# Shaping a minibinder against a bacterial HIRAN domain protein

The starting design is a 63-residue minibinder that lays two helices against its target, a bacterial HIRAN domain-containing protein.

Target sequence: MSHEIIPVSPELLALIGTEGINALGLPKREIFLLDIVVAGTSFCPIVQELYPTLLPDTVLRMVRQPPNEHDENAIAIYYEEHRIGYVPQELNLVISRLMDAGKEFYARVVQVKKIHEWVRISAKLFMIE

Starting design: NEEEEEEEAAYYYDEDEYRSRFSRRLQDILADIILEVIDNGGDPEEIRMVIRMAFEIIRAFLQ

Structure prediction before any mutation:
Amino acid sequence: MSHEIIPVSPELLALIGTEGINALGLPKREIFLLDIVVAGTSFCPIVQELYPTLLPDTVLRMVRQPPNEHDENAIAIYYEEHRIGYVPQELNLVISRLMDAGKEFYARVVQVKKIHEWVRISAKLFMIE
Amino acid sequence: NEEEEEEEAAYYYDEDEYRSRFSRRLQDILADIILEVIDNGGDPEEIRMVIRMAFEIIRAFLQ
């Protein structure tokens, strides 16, 4: 059969991590975009249970949401199967348009701190070429 | 001057909305540029550079 370059999907990256991709010898093609604070974590109660597992470099999925009246550009952030928040609305337009054009993205945890009741999750966003 | 005061009040009252619309327009323009370079068959390094430049502009605006 013909050989083809297999692009790394956000789902695959979340499943095996960047170190797993390197161990398999797959090409690593990512572009750093932005540092963010994950928005809306207070609306995701599971975060209160999950936050101790969100270690630095943990891979997060970025999932384009259907347009809605509040945010037609919404992008949810998942840890495994659990939504933990969103890309901040003020930052999401360029990324959402690129996702709608078929480009793939993921996030990586930088730091997690619990400040009183708030779980603050800092992350870096990347595009996969 | 009442006319100047009305213009200042209207400007100040809408400042957050103006900044939000400007940010949205800027991001639309940057997205158009990125997609145009991709569609015109730019090489991978050119595409990476355009994307990095676009997000540097976004970061600078949001500070």

On binder helix 1, Q27 hydrogen-bonds to the target backbone at E90, L93 and V94, while D28 and D32 form salt bridges with target R97. On helix 2, I51 rests against target I31 and M127, and F55 against target L33, L34, V94 and I95.

All structures and binding changes here are computational predictions, not experimental observations. Replacements are always in the binder, and each variant is built from and compared with the best design so far.

## Helix 2 and its neighbors

Problem 1. What does L62I, at the end of helix 2, do?

Solution. The replacement is predicted to be beneficial and is carried forward. Both side chains lie against target L91, but binder R59 gains contact with target F32. Isoleucine branches closer to the backbone, which may adjust how this helix end sits.

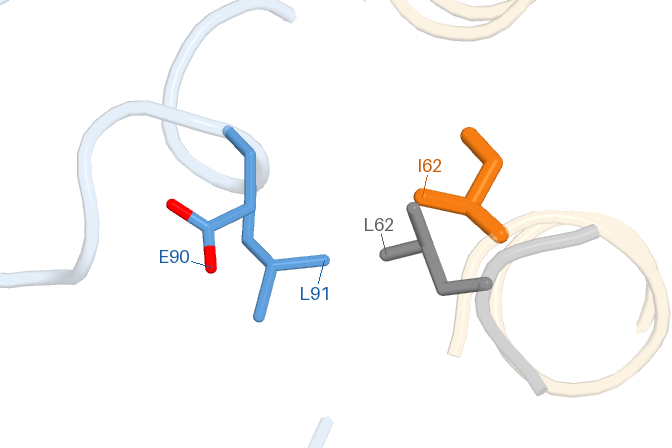
L62I beside target E90 and L91, with the old side chain gray, the new one orange and target residues blue. Here and below, any dashes link polar atoms that lie close in one sampled model; only those that persist from model to model count as bonds in the text.

Problem 2. How do D28S, R48K, I58V and Q63E fare together?

Solution. They are expected to hurt and are dropped. S28 trades the salt bridge to target R97 for a hydrogen bond, and the smaller V58 only grazes target L91 and V94. K48 still meets target I31, but positions 59 and 63 lose their hydrogen bonds to the target backbone. Several losses could contribute.

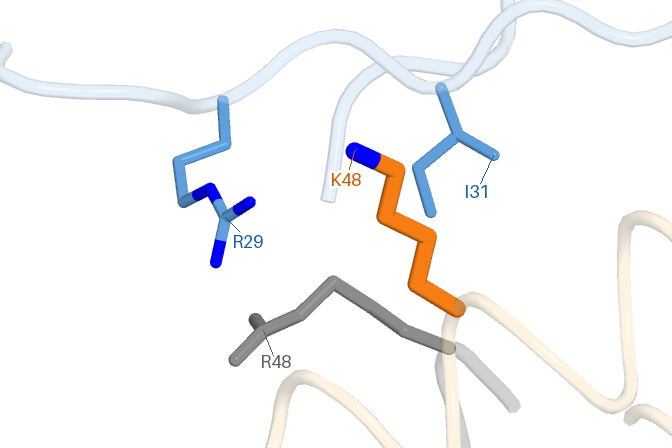
R48K beside target R29 and I31.

## The central face of both helices

Problem 3. What follows from S23D, R24I, Q27R and F55Y?

Solution. The modelled interface deteriorates sharply, and the variant is discarded. It has no reliable placement, so its contacts are unknown. Previously, S23 and Q27 hydrogen-bonded to the target backbone and F55 occupied a hydrophobic patch; disturbing either site is a plausible cause.

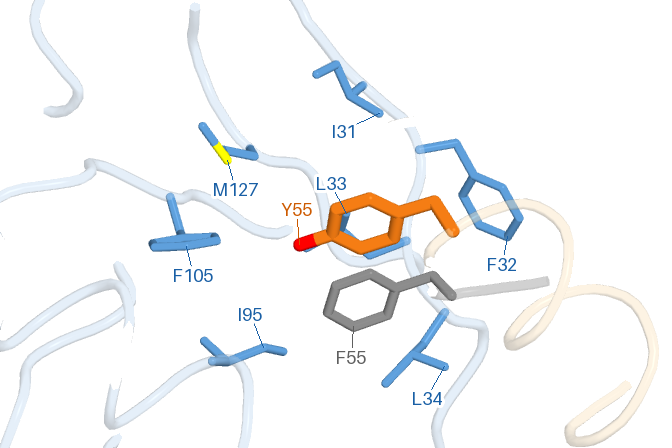
F55Y with nearby target residues, including L33, L34, I95 and F105.

Problem 4. What if F55Y comes with I34L, L35A and I38L on helix 1?

Solution. This is predicted to be strongly deleterious and is not kept. No dependable bound arrangement emerges. I34 and L35 had covered target L98, and I38 had met target K103. Alanine removes nonpolar surface, though its effect cannot be separated from the others.

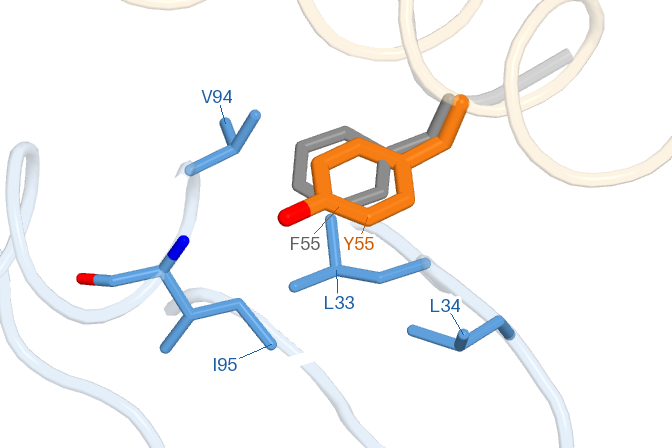
F55Y among target L33, L34, V94 and I95.

Problem 5. How does the design respond to A31W, R52V, F55Y and I58M?

Solution. The set is expected to hurt badly and is rejected, with its position on the target unresolved. Little A31 had fitted against target V94 and R97, where tryptophan may lack room. Tyrosine also brings a hydroxyl toward nonpolar side chains that cannot hydrogen-bond with it.

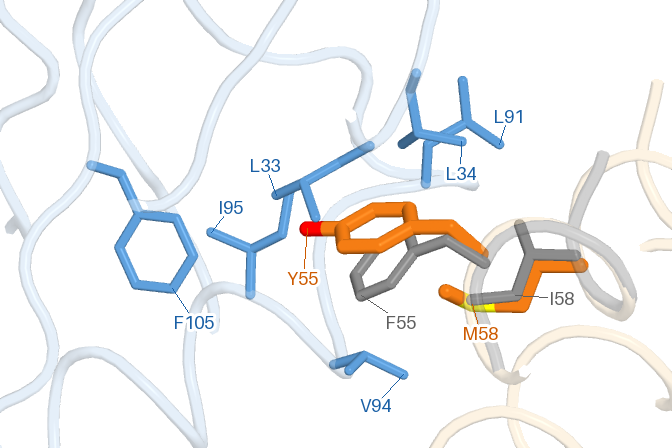
F55Y and I58M near target L33, L34, L91, V94 and I95.

Problem 6. What is the effect of S23D, Q27R, D32G and I58M?

Solution. The variant is predicted to be highly deleterious and is set aside. It cannot be placed with confidence, even with F55 intact. It removes both the Q27 amide that bonded to the target backbone and the D32 charge that paired with target R97; glycine may also loosen helix 1.

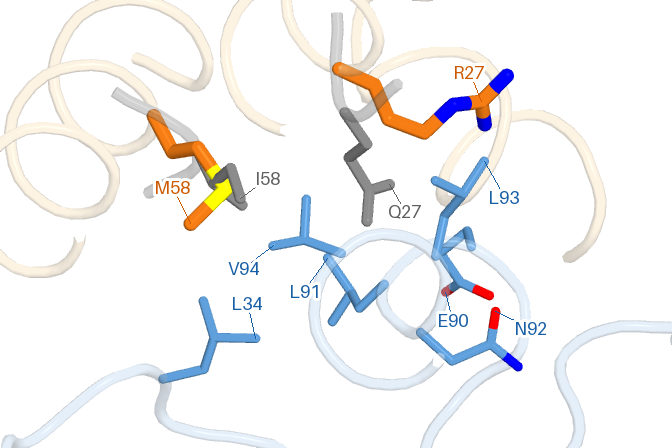
Q27R and I58M near target L34 and E90 through V94.

Problem 7. What happens with L30I, P44V, F55Q and Q63M?

Solution. The modelled interface deteriorates greatly, leaving no trustworthy pose, and nothing is retained. L30 and P44 had little or no target contact, whereas Q63 bonded to the backbone of target D35. Putting polar glutamine into the hydrophobic site of F55 is a likely, unproven cause.

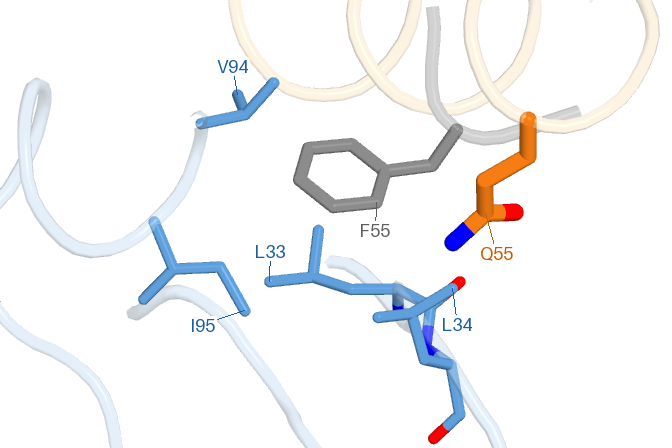
F55Q among target L33, L34, V94 and I95.

## Around target L93 and the strand at I31

Problem 8. How do A10G, D28E, N40R and R52Q change the design?

Solution. They are expected to help, and all are carried forward. E28 keeps contact with target L93 but loses the salt bridge and hydrogen bond to target R97, and Q27 loses its bond to target V94. Q52 meets target I31 as arginine did, while G10 and R40 make no lasting contact. These contacts do not explain the gain.

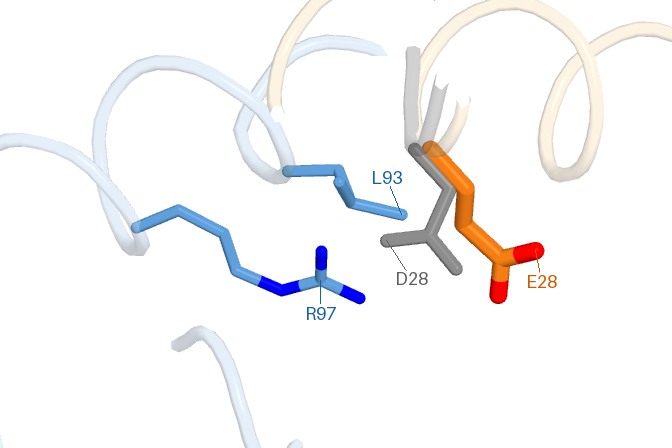
D28E beside target L93 and R97.

Problem 9. What comes of S20A, E46Y, R59Q and I62L?

Solution. The combination is predicted to be neutral, so the best design so far stands. Q59 touches target L34, giving up target F32 and the backbone bond to target L33, and Q63 loses its contacts. Closer packing of L62 on target E90 and L91, and of I38 on target K103, may compensate.

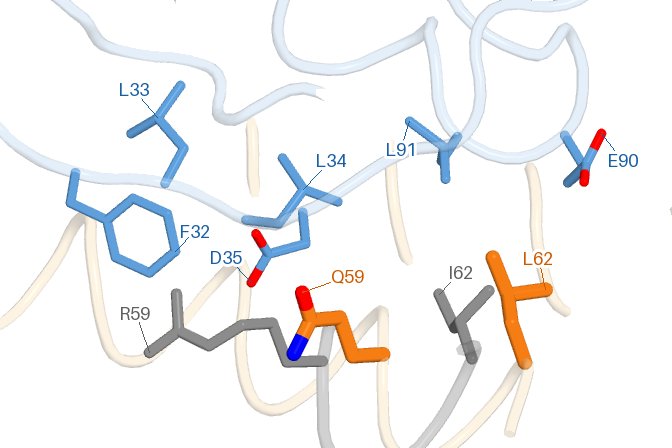
R59Q and I62L near target F32 through D35, E90 and L91.

Problem 10. What do I34V, Q52M, I58V and I62R do together?

Solution. They are expected to hurt severely and are dropped; no credible pose is found. The valines shorten side chains that reached target L98 and V94, and arginine brings charge near target L91. Thinner hydrophobic packing is a reasonable inference.

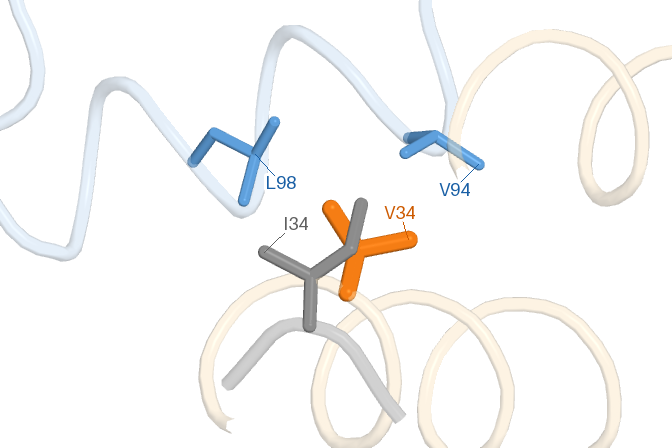
I34V beside target V94 and L98.

## The rim and the patch around target L98

Problem 11. How does a variant with S23L, R24K, P44Q and M49E fare?

Solution. The modelled interface improves, and the whole set is carried forward. L23 packs against target E90, which serine only brushed, while K24, Q44 and E49 make little or no contact. Q27 and I62 gain packing on target L91, and L35 moves from target L98 to R97, although I58 and Q63 lose interactions. The added nonpolar surface of leucine may contribute, but it is not tested alone.

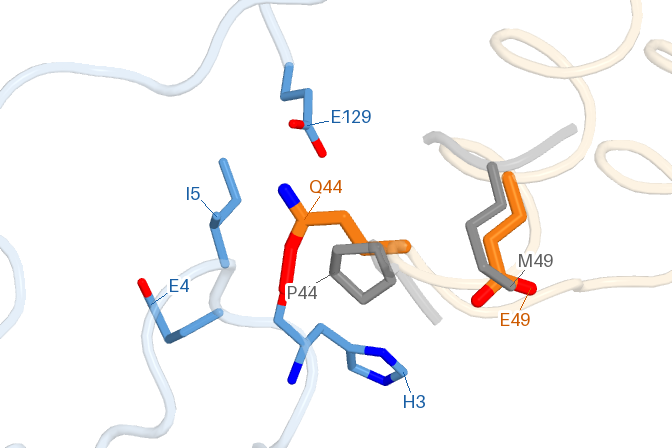
P44Q and M49E with target H3, E4, I5 and E129.

Problem 12. What results from I34F, D43K, F55Y and R59F?

Solution. This is predicted to be strongly deleterious and is discarded, with no reliable bound structure. Larger side chains replace I34 beside target L98 and F55 in its hydrophobic patch, so crowding is possible. Phenylalanine also cannot reproduce the hydrogen bond from R59 to target L33.

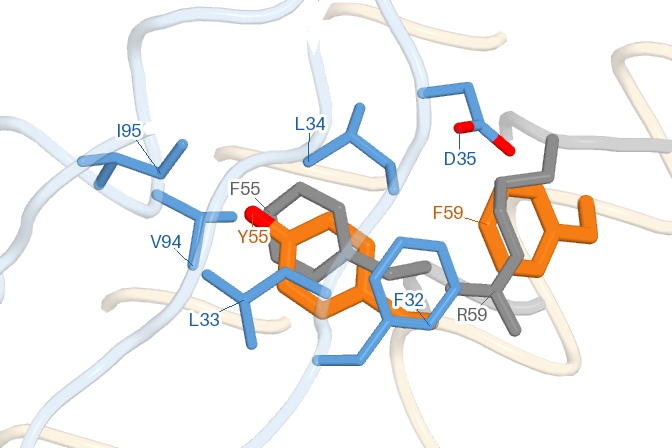
F55Y and R59F near target F32 through D35, V94 and I95.

Problem 13. What about E3F, R19M, L35F and R59L?

Solution. The set is expected to hurt and is not kept. F35 extends beyond target R97 to L98 and A101, but A31 loses target V94 and I34 loses target L98, suggesting that the ring displaces its neighbors. L59 meets target L34 without the former backbone bond.

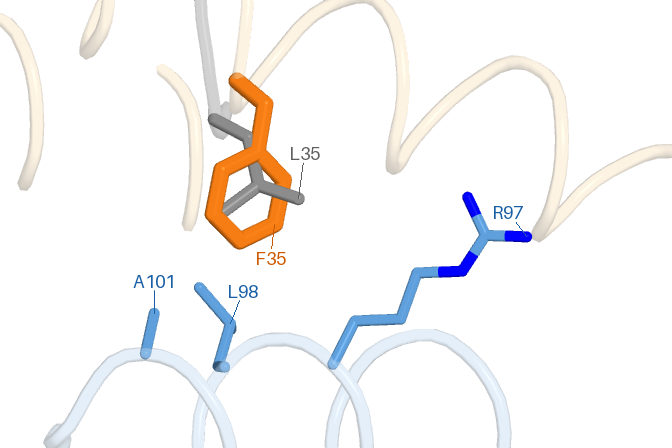
L35F beside target R97, L98 and A101.

## Backbone hydrogen bonds and the packing beside them

Problem 14. How does the design take Q27M, I34Q, I38E and I58Q?

Solution. The modelled interface deteriorates steeply, and the variant, whose placement is uncertain, is rejected. Methionine lacks the amide with which Q27 bonded to target E90 and L93. The other replacements put polar groups near target V94 and L98, and might also weaken the binder's own fold.

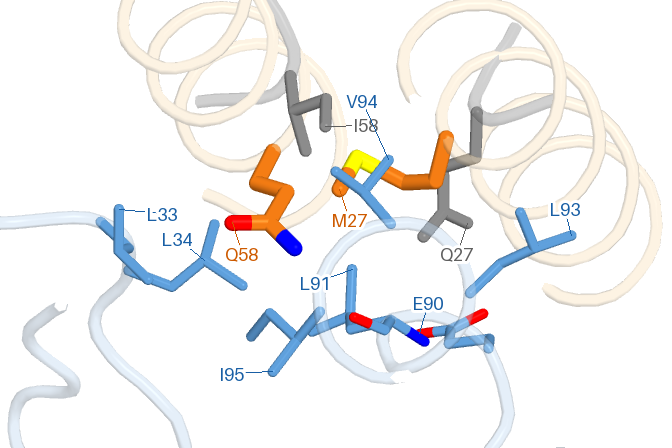
Q27M and I58Q near target L34, E90, L91, L93 and V94.

Problem 15. What is the outcome of E3R, E28N, I51P and R59P?

Solution. They are predicted to be highly deleterious and are dropped. N28 gains hydrogen bonding to target R97, but P51 keeps only target M127, P59 has no stable contact, and R48 leaves target I31. Proline lacks the backbone NH used within a helix, so helix 2 is probably destabilized.

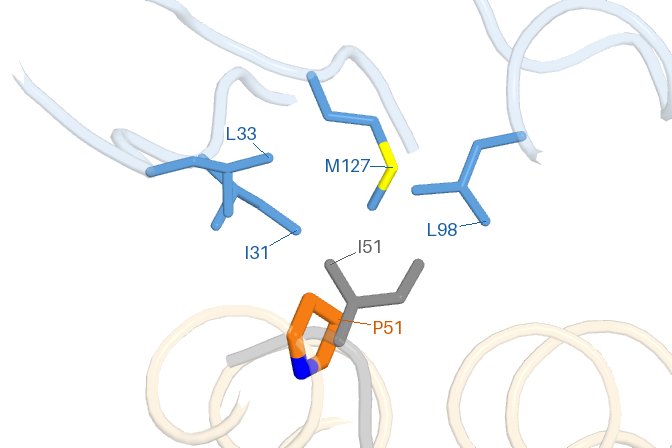
I51P among target I31, L33, L98 and M127.

Problem 16. What does Q27V, on helix 1, do alone?

Solution. It is expected to hurt greatly, so Q27 stays. Valine touches target L93, V94 and R97 but cannot hydrogen-bond to the backbone of target E90 and L93. The binder shifts, with L23 sliding from target E90 to L93 and A31 leaving target V94. This isolated replacement suggests that glutamine holds helix 1 in register.

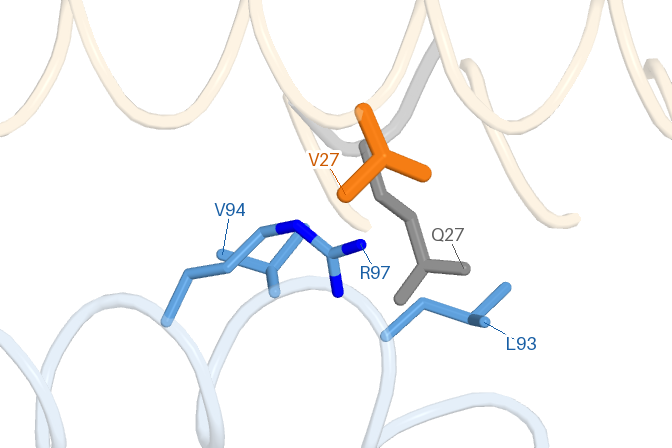
Q27V beside target L93, V94 and R97.

## The charged flanks

Problem 17. What changes with D14F, R19K, K24R and D43S?

Solution. The variant is predicted to be neutral and is not adopted. R24 lies more fully against target L93, K19 loses a glancing contact with target E90, and positions 14 and 43 remain unengaged. These peripheral differences appear to matter little.

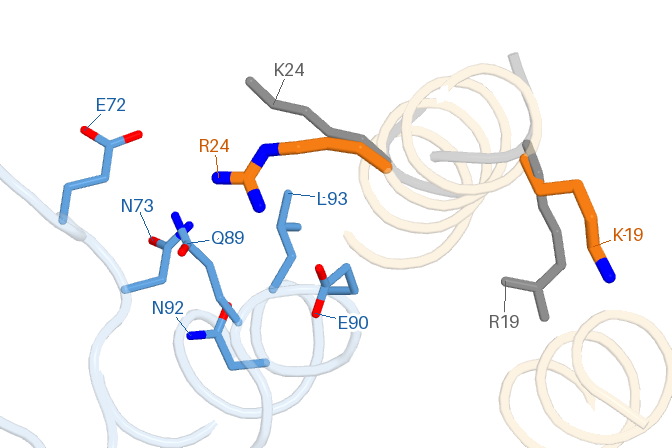
K24R and R19K with target residues including E72, Q89, E90 and L93.

Problem 18. How do E3L, L35M, R48E and F55T fare?

Solution. The modelled interface deteriorates sharply, and the set is discarded. E48 turns a like-charge approach to target R29 into a salt bridge, but now sits near the equally negative target E129. M35 moves from target R97 to A101. T55 keeps only target L33, losing L34, V94 and I95, which plausibly outweighs any gain from charge pairing.

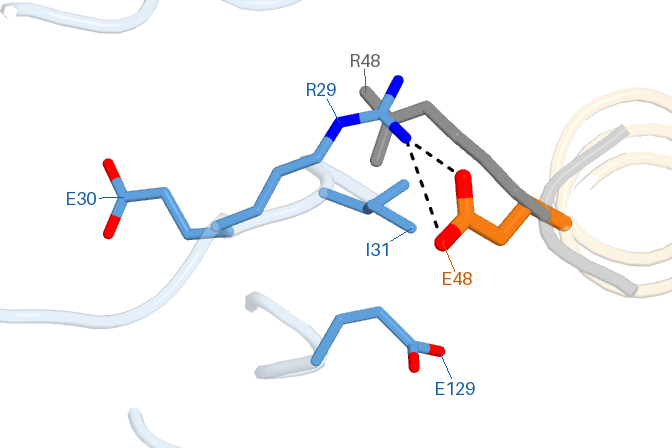
R48E beside target R29, E30, I31 and E129.

## The whole interface

The overall best design is variant 11, predicted to be far better than the start. It carries A10G, S23L, R24K, D28E, N40R, P44Q, M49E, R52Q and L62I.

Final design: NEEEEEEEAGYYYDEDEYRSRFLKRLQEILADIILEVIDRGGDQEEIREVIQMAFEIIRAFIQ

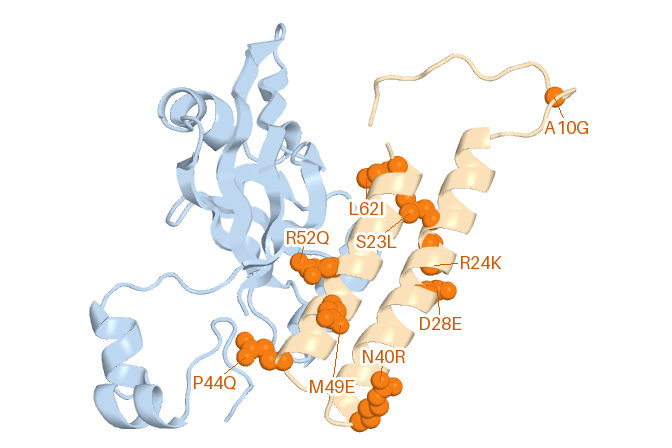
The final complex, with the target pale blue, the binder pale orange and side chains that differ from the start as orange spheres.

The predictions favor glutamine at binder position 27, where an amide can reach the backbone of target E90 and L93. They also favor phenylalanine at 55, against target L33, L34, V94 and I95. Every variant with tyrosine, glutamine or threonine there fares far worse, although none changes that position alone.

Around these anchors, the favored pattern is a small A31, aliphatic I34, L35, I51 and I58, and D32 paired with target R97, all inferred from contacts and grouped replacements. Isoleucine at 62 is expected to help on its own, whereas leucine at 23 is supported only as part of a set. The salt bridge from position 28 and the backbone bond from R59 seem dispensable in some combinations.

The predictions argue against proline within helix 2, bulky rings at 31, 34 or 35, and smaller or polar side chains on the hydrophobic face. They leave the most freedom at the rim and away from the target.